The surface this nanobody covers is a patch of helices and strands on the Toprim domain of Campylobacter jejuni recombination protein RecR, where hydrophobic side chains lie among lysines and glutamates. Every structure and binding outcome here is computed, and none is measured.

The target: NILCIVESPKDILTLEESQSYNGLYFVLDELNEEKLEKLKQIILKLNISELIFALTHSINSDATIFFIEDKFKGLNLTFSKIAQGIP

The starting nanobody, our first lead: QLQLVESGGGLVQAGGSMRLSCAASGSYIHYTMGWHRQAPGKQRELVAAILGTATIYDDSVKGRFTISRDNTKNTVYLQMNSLKVEDTAVYYCARAVEEDGLWRSYWGQGTQVTVSS

Backbone model:
């Protein structure tokens, strides 16, 4: 199963519009332990095997991706990225 | 399963007005919604969206289109004023809903808006 991580609910509609991904999403609107624990629970409960990062292009988003990859490295996940289309 | 039904499209003269409606068959507490359009030979584009209490608009429609919602009817509206031929497109409503931390998106089947000069 695949889970796509976005920064806001708006990004879901934008990403579906571009046809880059159709499926399940998790909104990471802030980086804190509660959000990350919720994400971990979803990964385990739904047997997620791949996380797709569809975050806006910024210095903060690269650091966020690296942090999450490191935190969840023990969960046997594949990590990938989708470029966010910005007009 | 959430179903979205658009209505209100049709033919209108340039400079005219039209109101689109999008009724939803499910009830969700946490959601966002928007209107998109696709003109012939072009990519689908976001026109307007409601994000919690905020609204956003594409620059090409700002000042002319207004998105609103009526939560008692579970319906979202797009009021389109000062219509231009360039606004001709199939208009789709879309809604992203959240259950227990997980988000899904849903799309209506679309309604045609044709603006004649």
């Amino acid at each position: 199963n695949i889970l796509c991580i976005v920064e806001s609910p708006k990004d879901i509609l934008t990403l579906e519009e571009s046809q880059s991904y159709n499926g399940l999403y998790f909104v990471l609107d802030e980086l804190n332990e509660e959000k990350l624990e919720k994400l971990k629970q979803i990964i385990l409960k739904l047997n997620i095997s791949e996380l797709i990062f569809a975050l806006t292009h910024s210095i903060n988003s690269d650091a966020t991706i690296f942090f999450i990859e490191d935190k969840f490295k023990g969960l046997n996940l594949t990590f990938s990225k989708i470029a966010q289309g910005i007009p | 399963q959430l179903q979205l039904v658009e209505s209100g499209g049709g033919l209108v003269q340039a400079g005219g007005s039209m109101r689109l409606s999008c009724a939803a068959s499910g009830s969700y507490i946490h959601y966002t919604m928007g209107w998109h359009r696709q003109a012939p030979g072009k990519q689908r584009e976001l026109v307007a969206a409601i994000l919690g209490t905020a609204t956003i608009y594409d620059d090409s429609v700002k000042g002319r289109f207004t998105i609103s919602r009526d939560n008692t009817k579970n319906t979202v509206y797009l009021q389109m004023n000062s219509l231009k031929v360039e606004d001709t497109a199939v208009y789709y409503c879309a809604r992203a809903v959240e259950e227990d931390g997980l988000w899904r998106s849903y799309w209506g089947q679309g309604t045609q808006v044709t603006v004649s000069s």

Mutations are always in the binder, numbered sequentially along its chain. CDR1, CDR2 and CDR3 are its binding loops.

Q: Do alanine 96 to methionine and leucine 102 to tyrosine weaken or strengthen binding?

A: Neither; predicted binding is steady, so the lead stays. Both larger CDR3 side chains keep their target contacts, Met96 adding Leu13 to Ile12, and Tyr102 adding Ile42 to Leu24 and Leu46. Extra contact need not help.

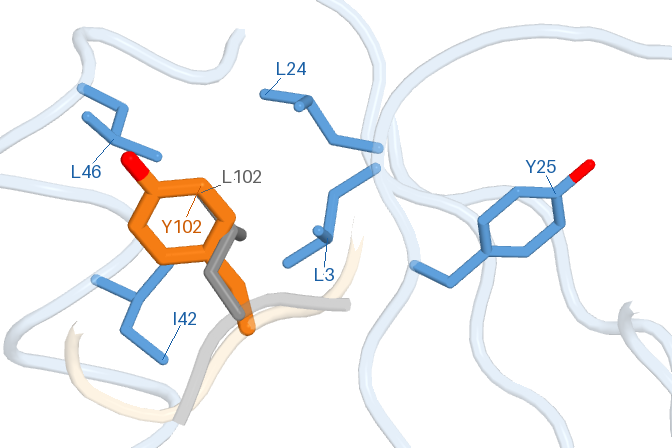
Leucine 102 (gray) to tyrosine (orange), with target Leu24, Ile42 and Leu46 in blue. Only one of the repeated predictions is pictured each time, with dashes for its possible hydrogen bonds; a bond that most other predictions lack is treated as absent in the text.

Q: Any binding penalty from alanine 96 to glycine?

A: Yes, a predicted penalty. Alanine rests against target Ile12, whereas glycine yields no reliable placement. Losing the methyl group may leave a gap or loosen CDR3.

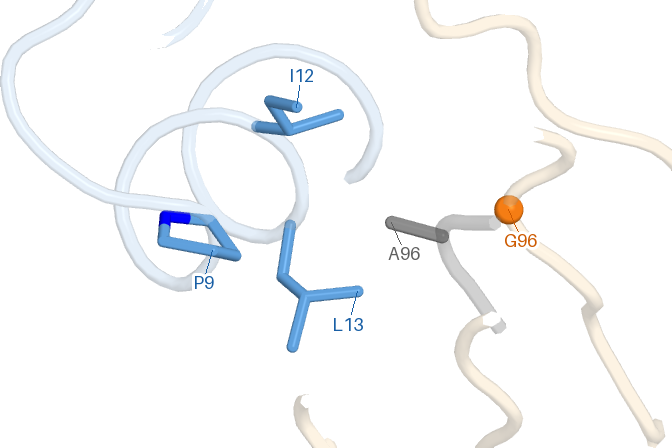
Alanine 96 to glycine, with target Pro9, Ile12 and Leu13.

Q: After methionine 33 to isoleucine and arginine 104 to glutamine, is binding more or less avid?

A: Apparently neither; modelled binding looks unchanged. CDR1 loses only a glancing touch on target Leu13, while glutamine in CDR3 meets target Leu24 as arginine does. The positive charge seems dispensable.

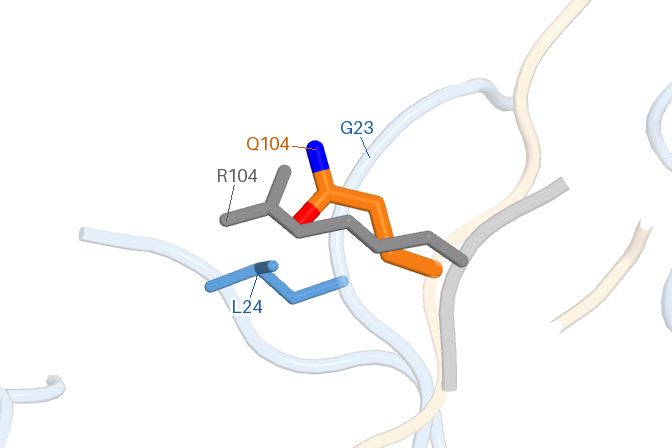
Arginine 104 to glutamine, with target Gly23 and Leu24.

Q: Is the arginine 95 to glutamate design a poorer binder than the current lead?

A: No, it is predicted to be equivalent. This CDR3 arginine has no consistent target contact and glutamate only grazes target Leu13, probably leaving charge little role here.

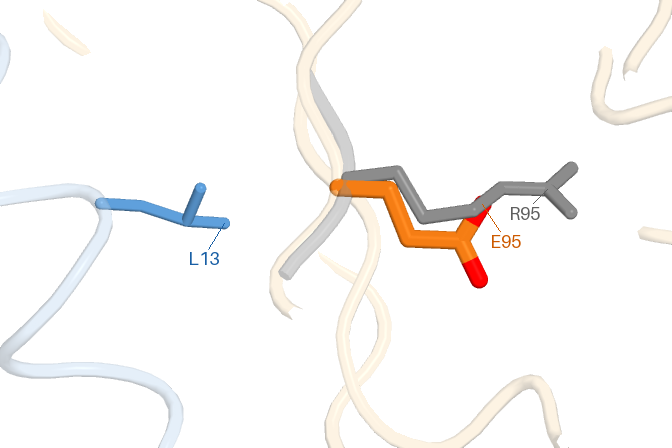
Arginine 95 to glutamate, with target Leu13.

Q: If the current lead acquires arginine 95 to asparagine, which way does binding move?

A: Probably nowhere; the prediction stays flat. Neither side chain steadily engages the target, and the starting design remains our lead.

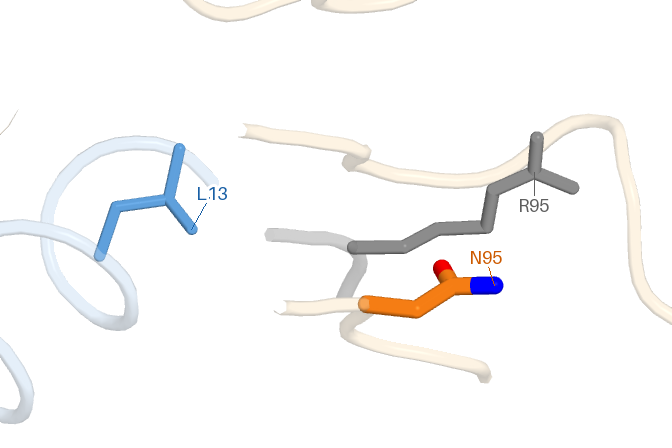
Arginine 95 to asparagine, with target Leu13.

Q: With threonine 32 to isoleucine and glycine 101 to tyrosine, would the binder hold on more firmly?

A: Yes, more firmly by prediction, and this becomes the current lead. In CDR1, isoleucine extends threonine's contact with target Pro9 to Lys10 and Leu13. In CDR3, where glycine only skims the surface, tyrosine lies against target Phe26, Lys35 and Lys38 and hydrogen-bonds to Glu34. Both plausibly bury more nonpolar surface, but we cannot divide the credit.

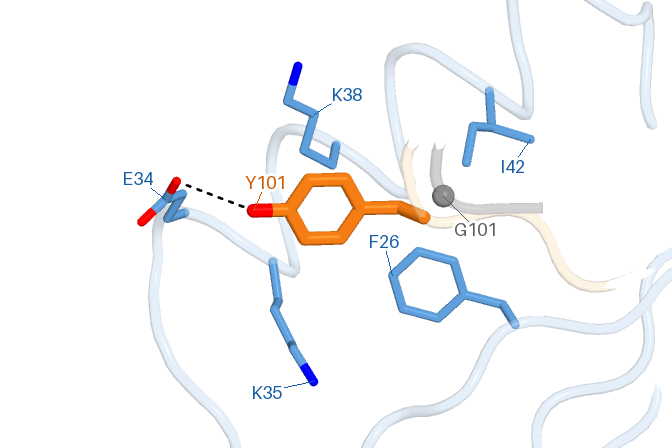
Glycine 101 to tyrosine, with target Phe26, Glu34, Lys35 and Lys38.

Q: Does serine 105 to valine weaken or strengthen binding?

A: Neither; computed binding holds steady, and serine stays. Valine still touches target Glu16 but cannot make serine's hydrogen bond to it, suggesting that CDR3 can spare this bond.

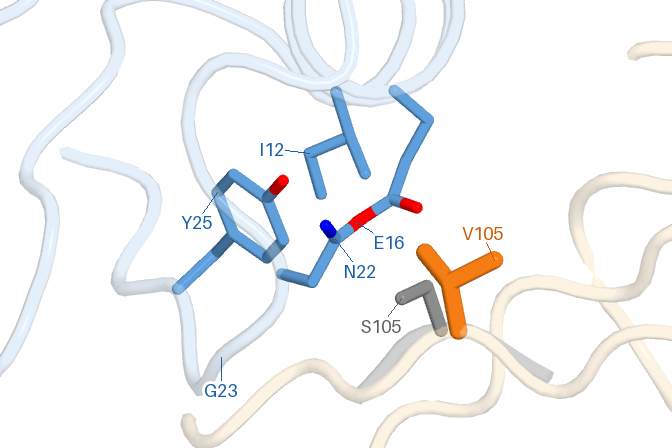
Serine 105 to valine, with target Ile12, Glu16 and Tyr25.

Q: Any binding penalty from isoleucine 32 to leucine and leucine 102 to arginine?

A: Yes, a large predicted penalty, with no trustworthy complex. In the lead, Ile32 covers target Pro9, Lys10 and Leu13, and Leu102 meets target Leu24 and Ile42. A charge on that second, oily patch could be costly, though altered branching at 32 may also matter.

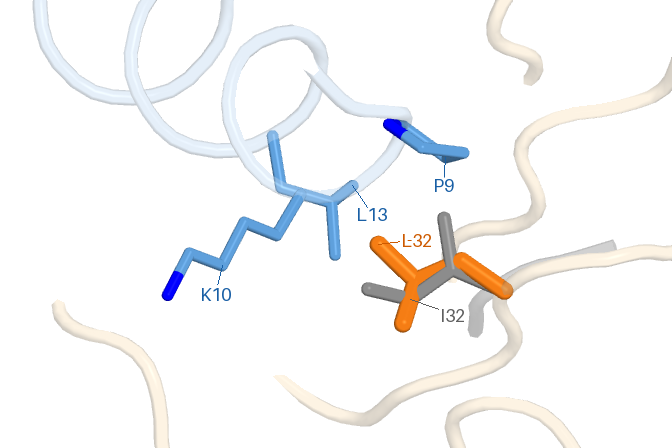
Isoleucine 32 to leucine, with target Pro9, Lys10 and Leu13.

Q: After arginine 104 to lysine and serine 105 to aspartate, is binding more or less avid?

A: Far less avid, the model suggests, and the binder's placement becomes uncertain. Arginine leans on target Leu24 and serine hydrogen-bonds to target Glu16. Aspartate might repel that glutamate, but lysine's share is unknown.

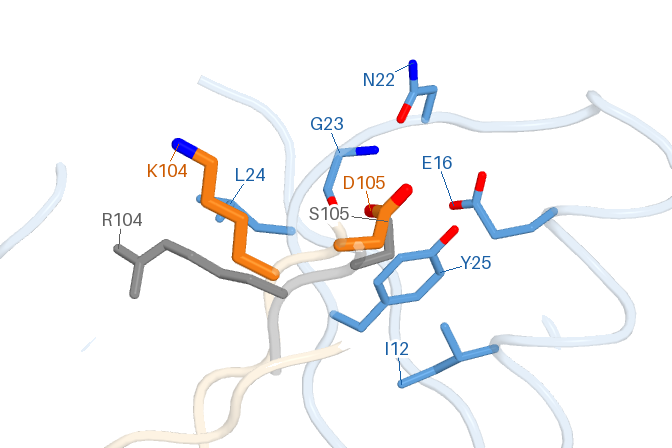
Arginine 104 to lysine and serine 105 to aspartate, with target Glu16 and Leu24.

Q: Is the isoleucine 56 to tyrosine design a poorer binder than the current lead?

A: No, it is predicted to be far better, and it takes the lead. In the outgoing lead, this CDR2 isoleucine has no consistent contact. Tyrosine reaches target Lys10, plausibly laying its ring along the lysine's hydrocarbon stem. The binder's framework Leu46 also gains contact with target Lys10 and Leu13.

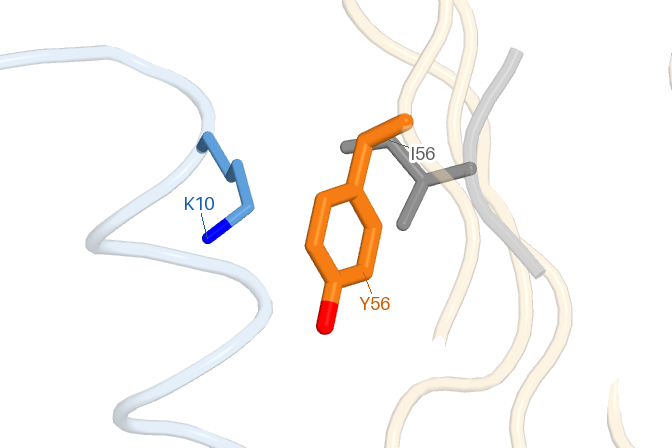
Isoleucine 56 to tyrosine, with target Lys10.

Q: If the current lead acquires aspartate 100 to tyrosine and tryptophan 103 to methionine, which way does binding move?

A: Steeply downward in the prediction, leaving no dependable arrangement. In the lead's CDR3, Asp100 forms a salt bridge with target Lys38, while Trp103 nestles among target Pro9, Ile12, Tyr25 and Val27. Losing the charge, the broad ring or both could be responsible.

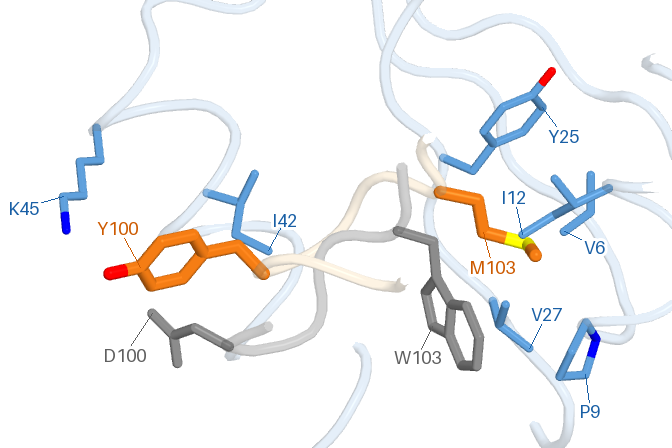
Aspartate 100 to tyrosine and tryptophan 103 to methionine, overlaid on the earlier pose, with target Pro9, Ile12, Tyr25, Val27 and Ile42.

Q: With tryptophan 103 to leucine, would the binder hold on more firmly?

A: No, far less firmly by prediction, with no convincing placement. Leucine is hydrophobic too, but probably too small to fill tryptophan's site and support the backbone-to-backbone hydrogen bond with target Tyr25.

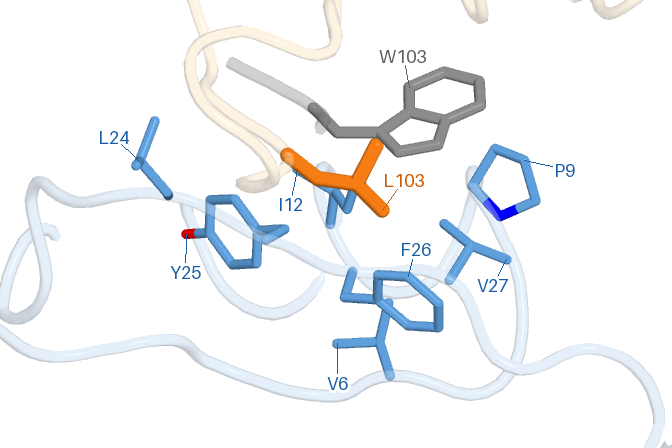
Tryptophan 103 to leucine, overlaid on the earlier pose, with target Pro9, Ile12, Tyr25 and Val27.

Q: Do leucine 51 to isoleucine and tyrosine 101 to threonine weaken or strengthen binding?

A: They greatly weaken predicted binding. Position 51 in CDR2 shifts from target Pro9 to Lys10. Where tyrosine presses against target Phe26 and Lys38, threonine merely brushes Phe26 and Ile42. The missing ring is a likely cause, though not an isolated one.

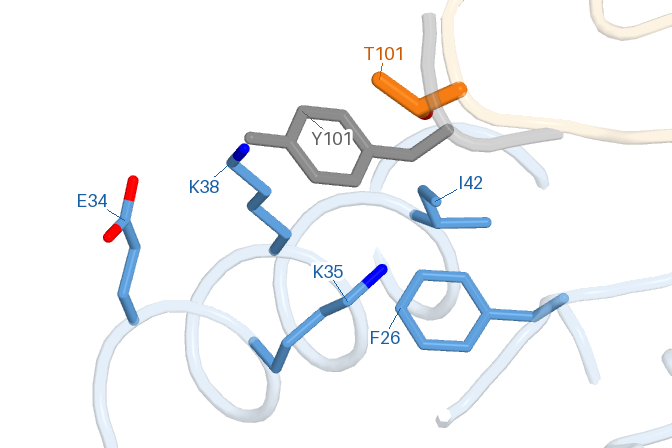
Tyrosine 101 to threonine, with target Phe26, Lys38 and Ile42.

Q: Any binding penalty from arginine 104 to asparagine?

A: Yes, a heavy computed penalty, and no reliable complex emerges. Since neutral glutamine is tolerated in an earlier design, length may matter more than charge: asparagine could be too short to replace arginine against target Leu24.

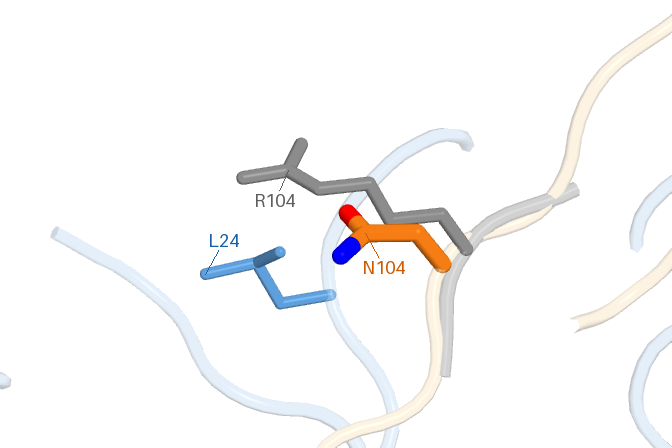
Arginine 104 to asparagine, with target Leu24.

Q: After tyrosine 101 to serine and leucine 102 to glycine, is binding more or less avid?

A: Less avid, the prediction suggests. Serine contacts target Leu46 instead of Phe26 and Lys38, and glycine hardly reaches leucine's partner, target Ile42. Binder Asp100 also loses its salt bridge. Trimming both side chains probably leaves CDR3 poorly seated.

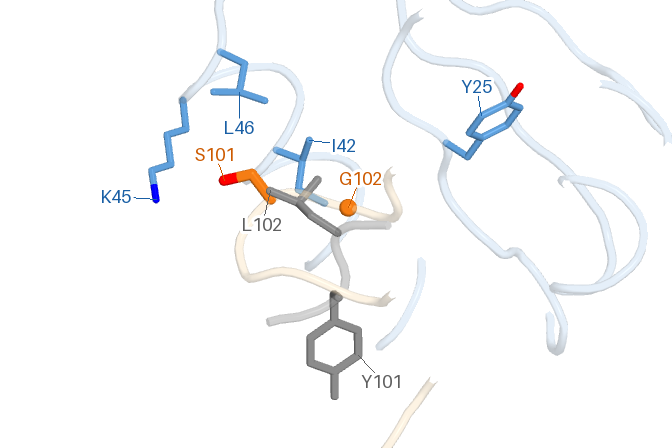
Tyrosine 101 to serine and leucine 102 to glycine, the old binder overlaid on the new pose, with target Tyr25, Ile42 and Leu46.

Q: Is the design with leucine 51 to glutamate and serine 105 to alanine a poorer binder than the current lead?

A: No, it is predicted to be better, and both mutations are kept. Glutamate retains leucine's contact with target Pro9, alanine touches target Glu16 without serine's hydrogen bond, and framework His36 regains contact with target Glu17. These contacts do not clearly explain the gain.

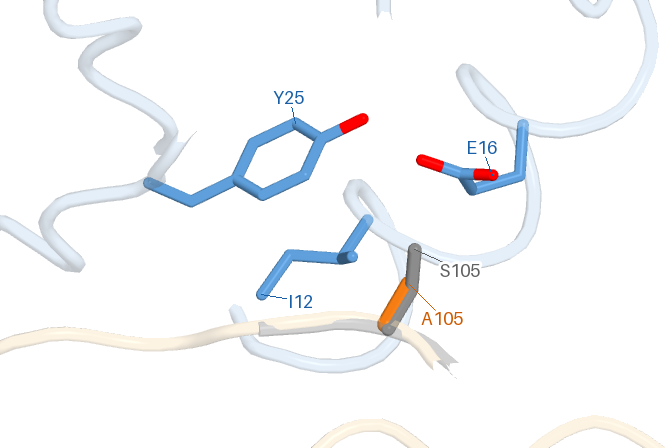
Serine 105 to alanine, with target Ile12, Glu16 and Tyr25.

This design, carrying Ile32, Glu51, Tyr56, Tyr101 and Ala105, is the best overall and is predicted to bind far better than the start.

Its sequence: QLQLVESGGGLVQAGGSMRLSCAASGSYIHYIMGWHRQAPGKQRELVAAIEGTATYYDDSVKGRFTISRDNTKNTVYLQMNSLKVEDTAVYYCARAVEEDYLWRAYWGQGTQVTVSS

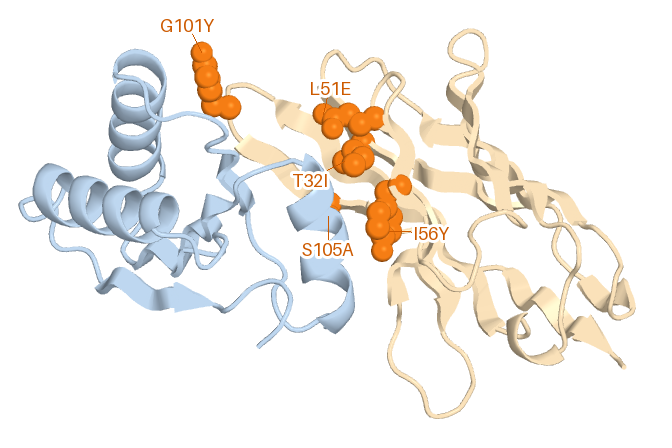
The final complex, target pale blue and binder pale orange, with side chains that differ from the start as orange spheres.

What does this target want from a binder? The predictions favor a CDR3 with tryptophan at 103 among target Pro9, Ile12, Tyr25 and Val27, and tyrosine at 101 against target Phe26 and its neighboring lysines. Beside them, they suggest a bulky uncharged residue at 102 and a long side chain at 104 for target Leu24.

Along the target helix from Pro9 to Glu17, they favor tyrosine at binder position 56, the only gain traced to a single mutation, while framework His36, Leu46 and Trp107 add further contact. Ile32, Glu51 and Ala105, like Tyr101, have support only from paired mutations. Position 95 appears permissive.

They argue against glycine at 96 and shrinking 103 or shortening 104 to asparagine and, less certainly, against small residues at 101, a positive charge at 102 and a negative charge at 105 beside target Glu16.